A nanobody against a basic patch on a Flexistipes DUF2325 protein

The surface this nanobody covered on its target, a DUF2325 domain-containing protein from Flexistipes, comprised a helix rich in lysine and arginine, the short loop after it, and the start of a strand. All structures and effects on binding described here were computed, and none was measured.

Target sequence: MNVYILGGLKRLEKEYKKVGRKHGCKTRVLNTHCTNCNKCLKDSDAVIFMVDNASHKMVQSAKQTCKKNNIPMIFTDKASVNSLDSLISCMASRKNNPAACSI

Starting nanobody: QVQLVESGGGLVQAGGSLRLSCAASGFTDNDYTAYWYRQAPGKEREWVAAIGTDGNITRYADSVKGRFTISRDNAKNTVYLQMNSLKPEDTAVYYCNVDGMNEYGEEENYWGQGTQVTVSA

Predicted structure:
């Protein structure tokens, strides 16, 4: 299961990936300088948008890619490791509607 | 230095069982996610199962659910795949794959060399 995190706090990237490893997920953290987000995201099982810590342009591009490829989108204004742990747990329990785990 | 060594493959008749092992070394603690993949001749490598760092969260491909069980023994740094009710279509090279931290604190993906599983009709 591939999960991309768009945005977040750069100092927490290792901790975000550690939470992913706890949940058995391949976790990628996408920086604001992705020139080919469509290629990176189209094989994702879900994308978590940490919107307060991501560029507006990158968020809009990734949303379009997720809509085109039917990839679940989870939005949060949180960037903490604890909030990510809760989001991934919610997504696992809501396989049919992981987007309901937003916020 | 991270090393993955698979074992337990072999030839078995349909309906039989095999247990694969993947010995992982070179990780700090047990902070790695483990996976099993397989590749049949002429096909792309496909994901089979995953297990989280403490062994509490497991995931399976639909084609193996109810027949295969992934587990881990963190005291031995070893990951297992118990394969029951084997079918000829399970014939493949099975690969251990892990995501974990290298000695420089960087997350890297590592692959074993694979172990052959052959299921005869």
């Amino acid at each position: 299961m591939n999960v991309y995190i768009l945005g977040g706090l750069k100092r927490l990237e290792k901790e975000y990936k550690k939470v992913g490893r706890k949940h058995g997920c391949k976790t990628r953290v996408l920086n604001t300088h992705c020139t080919n987000c469509n290629k990176c995201l189209k094989d994702s099982d879900a994308v978590i948008f940490m919107v307060d810590n991501a560029s507006h342009k990158m968020v809009q591009s990734a949303k379009q890619t997720c809509k085109k490829n039917n990839i679940p989108m989870i939005f949060t204004d949180k960037a903490s490791v604890n909030s990510l742990d809760s989001l991934i747990s919610c997504m696992a329990s809501r396989k049919n509607n992981p987007a309901a785990c937003s916020i | 230095q991270v090393q993955l060594v698979e074992s337990g493959g072999g030839l078995v008749q349909a309906g039989g069982s095999l247990r694969l092992s993947c010995a992982a070394s070179g990780f700090t603690d047990n902070d790695y996610t483990a996976y099993w993949y397989r590749q049949a001749p002429g096909k792309e490598r496909e994901w089979v199962a995953a297990i989280g760092t403490d062994g509490n969260i497991t995931r399976y491909a639909d084609s193996v659910k109810g027949r295969f069980t992934i587990s881990r023994d963190n005291a031995k740094n070893t990951v297992y795949l118990q394969m029951n009710s084997l079918k000829p279509e399970d014939t493949a090279v099975y690969y251990c794959n892990v995501d974990g931290m290298n000695e420089y604190g960087e997350e890297e993906n590592y692959w074993g060399q694979g172990t052959q599983v052959t299921v005869s009709a």

Residues are numbered sequentially along each chain, not by an antibody scheme. In the starting model, the target's helical Arg21 formed salt bridges with the binder's Asp31 and Glu107, while its backbone hydrogen-bonded to Thr33 and Thr53. The binder's Ile57 and Arg59 met target His23, and its Asp99 paired with Lys26 on the target's strand. Every change below was made in the binder, on the best design so far.

In silico, changing aspartate 31 to serine lowered affinity for the target. Asp31, in CDR1, had rested against target Lys18 and paired with Arg21. Serine is shorter and uncharged, which plausibly weakened that attraction, but the mutant could not be placed reliably enough to read its contacts.

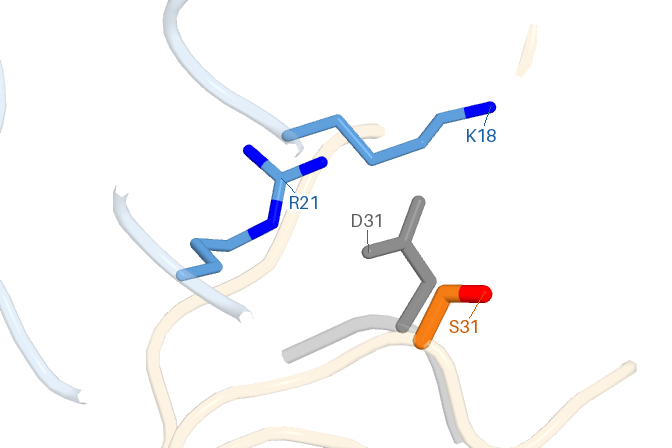
Aspartate 31 to serine near target Lys18 and Arg21, with the old side chain gray, the new one orange and target residues blue. Only one of the repeated predictions is pictured each time, with dashes for its possible hydrogen bonds; only those that persist from model to model count as bonds in the text.

When arginine 59 to lysine and glycine 100 to proline went into the binder, predicted affinity fell. Arg59, in CDR2, had hydrogen-bonded to the backbone of target His23, while Gly100, in CDR3, only grazed Arg21. Lysine keeps the charge with less reach, and proline restricts the backbone. Either could have disturbed the fit, which was now uncertain.

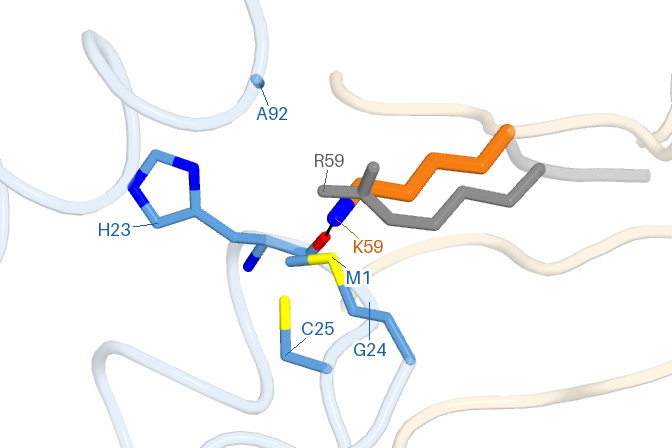
Arginine 59 to lysine, with target His23, Gly24 and Cys25.

With tyrosine 32 to arginine, alanine 50 to asparagine and aspartate 99 to proline applied, modelled contact with the target weakened. Tyr32 had brushed target Arg21, and Ala50 had no regular partner. No dependable pose emerged, but proline could not replace the salt bridge from Asp99 to target Lys26, and arginine brought positive charge toward a positive surface.

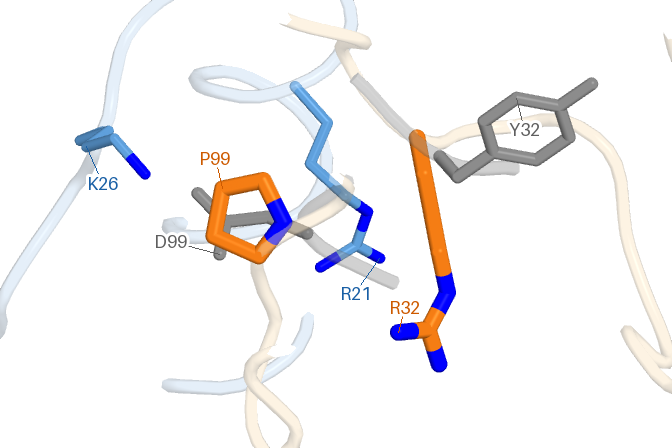
Aspartate 99 to proline and tyrosine 32 to arginine, overlaid on the earlier pose, with target Arg21 and Lys26.

The next mutant changed isoleucine 57 to leucine, and the verdict was a predicted loss. Ile57, in CDR2, had lain against target His23. Leucine is equally large and greasy but branches farther from the backbone, so its failure to settle into a clear pose suggested that shape mattered here.

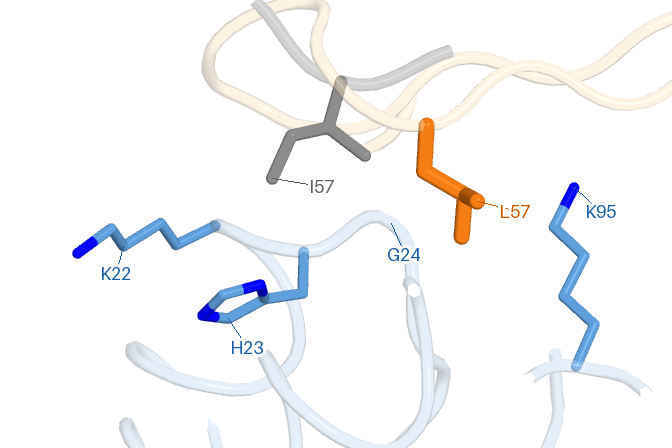
Isoleucine 57 to leucine, with target Lys22, His23 and Gly24.

In the mutant with aspartate 31 to leucine and glutamate 107 to aspartate, the computed hold on the target was weaker. Both original residues had paired with target Arg21, and Glu107, in CDR3, also reached Lys17. One charge was removed and the other drawn back by a carbon. The unresolved pose could not show which mattered.

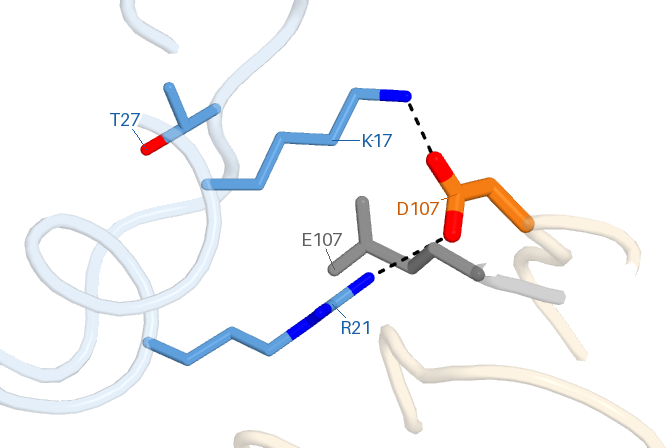
Glutamate 107 to aspartate, with target Lys17, Arg21 and Thr27.

Together, aspartate 31 to asparagine, isoleucine 57 to glutamine and arginine 59 to proline lowered affinity in silico. They neutralized a partner of target Arg21, made the neighbor of His23 polar, and removed the side chain that bonded to the His23 backbone. The binder's placement became doubtful, and no single change could be blamed.

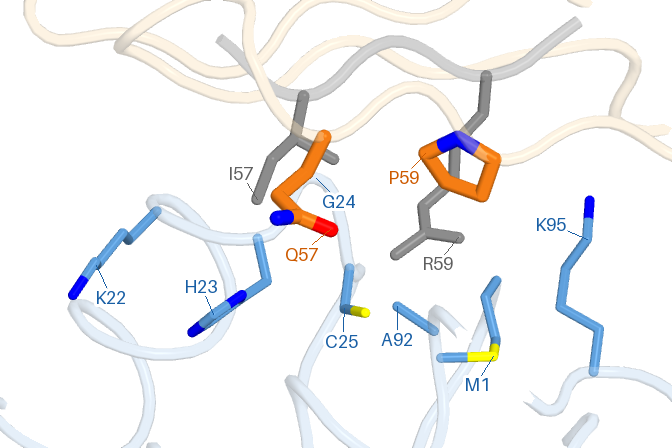
Arginine 59 to proline and isoleucine 57 to glutamine, with target Lys22, His23 and Gly24.

Putting arginine 59 to tyrosine into the binder on its own made predicted affinity fall, with no trustworthy pose. Tyrosine can donate a hydrogen bond, but its rigid ring probably could not reach the backbone of target His23 as the long, flexible arginine had.

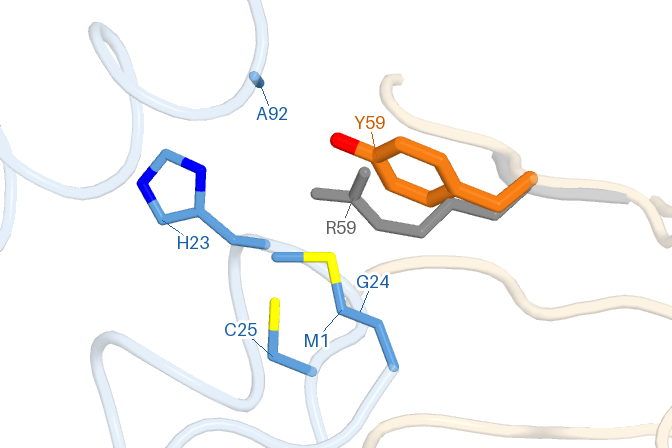
Arginine 59 to tyrosine, overlaid on the earlier pose, with target His23, Gly24 and Cys25.

When aspartate 31 to tyrosine and threonine 53 to aspartate were applied, computed contact weakened. Thr53, in CDR2, had nestled against target Arg21 and Lys22 and shared a backbone-to-backbone hydrogen bond with Arg21. The new contacts were unclear, but moving a negative charge from position 31 to 53, while adding a bulky ring, apparently did not preserve the fit.

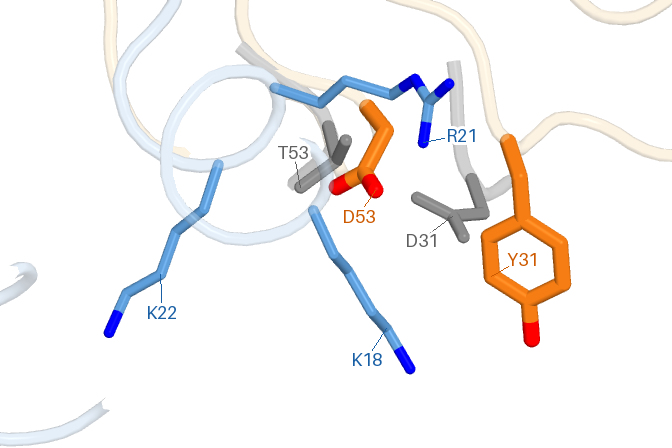
Threonine 53 to aspartate and aspartate 31 to tyrosine, with target Lys18, Arg21 and Lys22.

For glycine 52 to serine, aspartate 99 to leucine and glycine 100 to isoleucine, the verdict was a predicted loss. Gly52 had sat at the edge of contact with target Arg21, Lys22 and Gly24, perhaps with little room for a side chain. Leucine gave up the charge that paired with target Lys26, and isoleucine added bulk near Arg21. Without a settled pose, these remained guesses.

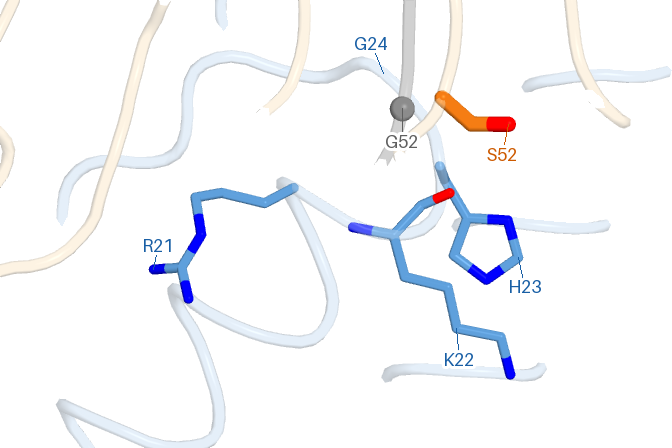
Glycine 52 to serine, with target Arg21, Lys22, His23 and Gly24.

In the mutant carrying tyrosine 32 to threonine, aspartate 99 to lysine and glycine 105 to asparagine, the modelled hold was weaker and the placement unreliable. Tyr32 had contributed little contact and Gly105 nothing consistent. The likeliest suspect was the charge reversal at position 99, which could turn attraction to target Lys26 into repulsion.

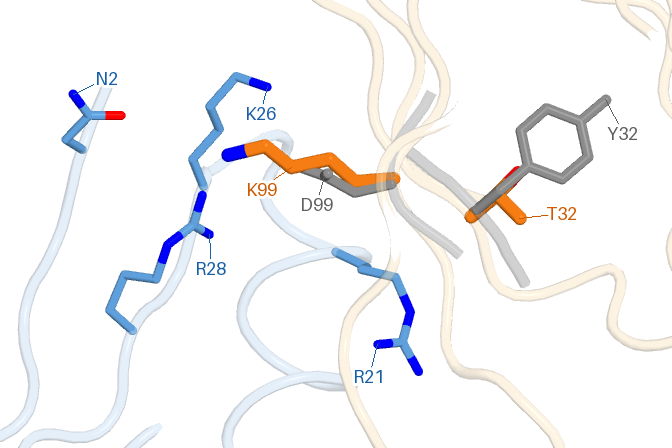
Aspartate 99 to lysine and tyrosine 32 to threonine, overlaid on the earlier pose, with target Arg21 and Lys26.

In silico, tyrosine 32 to valine alone lowered affinity and left the pose undefined. The ring had only skimmed target Arg21, so contacts did not explain this result. A branched side chain may have altered the shape of CDR1.

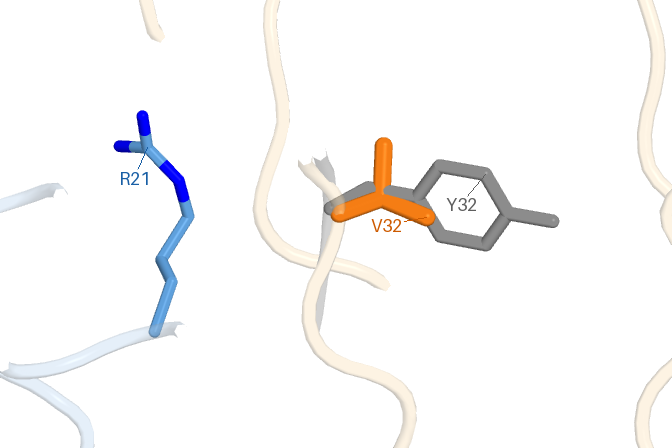
Tyrosine 32 to valine, with target Arg21.

When threonine 53 to alanine and glycine 105 to aspartate went in, predicted affinity fell, and no clear arrangement formed. Alanine could still make a backbone bond to target Arg21 but offered less surface to Arg21 and Lys22. Replacing the glycine may also have stiffened CDR3.

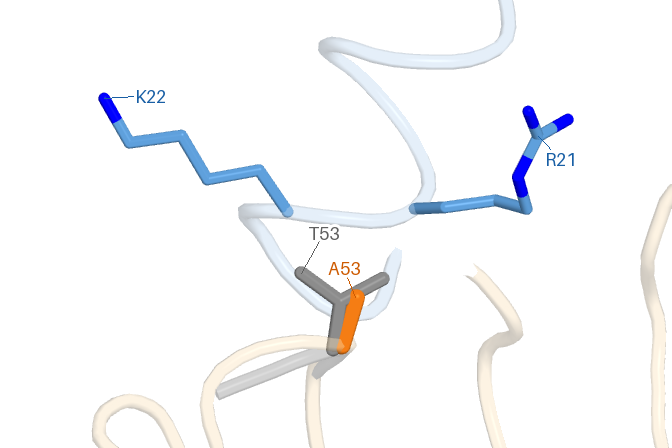
Threonine 53 to alanine, with target Arg21 and Lys22.

With threonine 33 to serine, glycine 100 to threonine and methionine 101 to glutamate applied, modelled contact strengthened. Met101 had simply leaned on target Arg21, whereas Glu101 formed a salt bridge with it and touched Lys14. Ser33 lay against Arg21, giving up threonine's hydrogen bond to that backbone and its contact with Gly24. Thr100, like the glycine, hardly met Arg21.

Elsewhere, the binder's Tyr35 reached target Gly24, Ile57 reached Lys22, and Asp62 paired with Lys95, while Asp31 slipped off Lys18. The added acid suited this basic helix, but its effect was not isolated. All three changes were carried forward in the new best design so far.

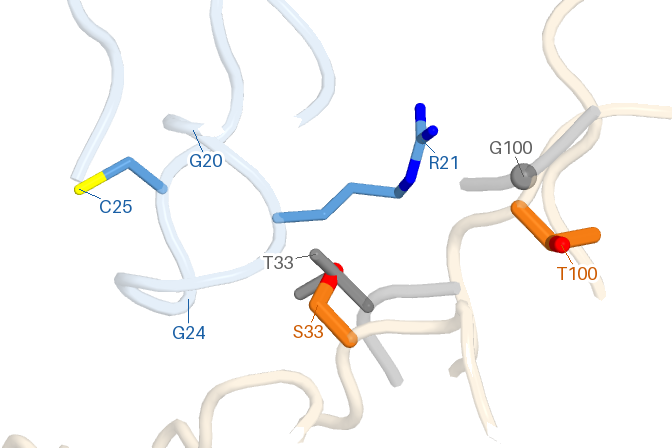
Threonine 33 to serine and glycine 100 to threonine, with target Gly20, Arg21, Gly24 and Cys25.

For tyrosine 32 to serine, the verdict was a predicted gain, and the change was kept. Serine touched target Arg21 as lightly as tyrosine had, but the neighboring Asp31 gained a backbone hydrogen bond to Arg21. A small, unbranched residue may have let CDR1 settle better. Valine had been tried in a different background, so the two were not directly comparable.

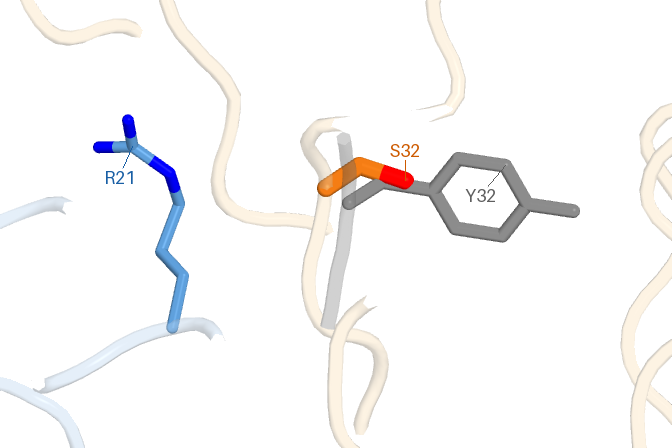
Tyrosine 32 to serine, with target Arg21.

In the mutant with only aspartate 31 to leucine, the predicted hold was far weaker. In the best design so far, Asp31 again touched target Lys18, and it held Arg21 through both a salt bridge and the backbone bond. Leucine could not supply the charge, a plausible reason why no convincing pose remained in this background.

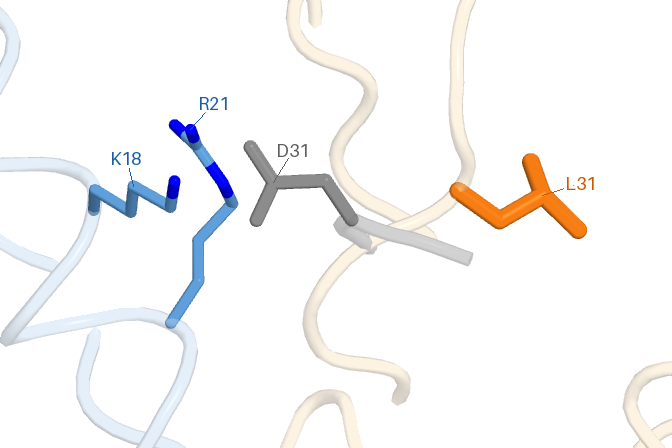
Aspartate 31 to leucine, overlaid on the earlier pose, with target Lys18 and Arg21.

In silico, aspartate 29 to phenylalanine together with aspartate 31 to leucine raised affinity over the best design so far, and both were kept. Leu31 retained the backbone bond to target Arg21, without the salt bridge or the Lys18 contact. The binder's Glu107 packed against Arg21 and lost its salt bridge to Lys17.

Since leucine alone had fared so poorly, Phe29 made the difference between these two mutants. Yet neither residue at position 29 touched the target consistently, so contacts did not explain the rescue. Phenylalanine may have supported the loop from within, though it was never tried alone.

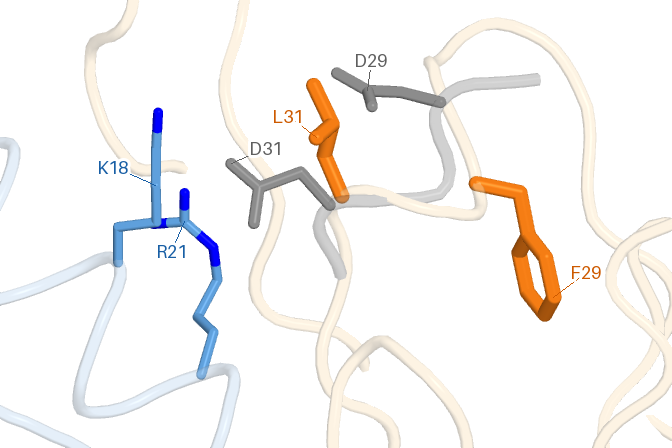
Aspartate 31 to leucine and aspartate 29 to phenylalanine, with target Lys18 and Arg21.

That mutant was the best overall, carrying Phe29, Leu31, Ser32, Ser33, Thr100 and Glu101. It was predicted to bind far better than the start, with moderate confidence in the interface.

Final nanobody: QVQLVESGGGLVQAGGSLRLSCAASGFTFNLSSAYWYRQAPGKEREWVAAIGTDGNITRYADSVKGRFTISRDNAKNTVYLQMNSLKPEDTAVYYCNVDTENEYGEEENYWGQGTQVTVSA

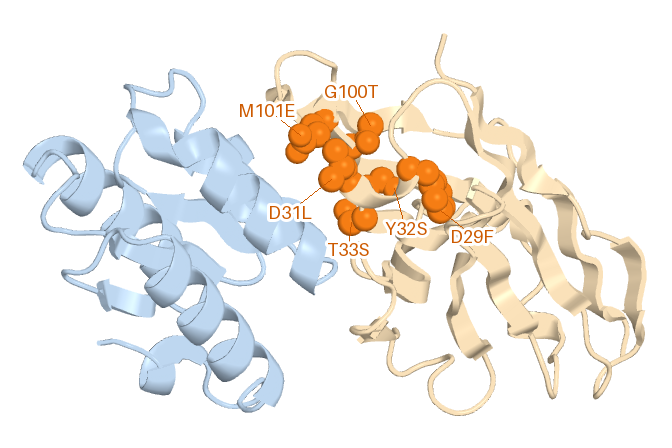
The final complex, with the target pale blue, the binder pale orange and side chains that differ from the start as orange spheres.

The predictions favored a binder built around target Arg21, with glutamates at 101 and 107 meeting its charge and backbone hydrogen bonds from positions 31 and 53. Around the target's Lys22 and His23, they favored keeping compact Thr53, hydrophobic Ile57 and the long hydrogen-bond donor Arg59. Target Lys26 was met by acidic Asp99, polar Asn97 and the rings of Tyr35 and Tyr37, while Asp62 paired with target Lys95. In CDR1, small serines at 32 and 33 were preferred, though only the first was tested separately.

The predictions argued against leucine at 57 and tyrosine at 59. Less directly, since these changes always came with others, they disfavored removing the acid at 99, shortening Glu107, replacing Thr53 or introducing prolines. Giving up Asp31 was favored only when leucine arrived with Phe29, so those two are best treated as a pair.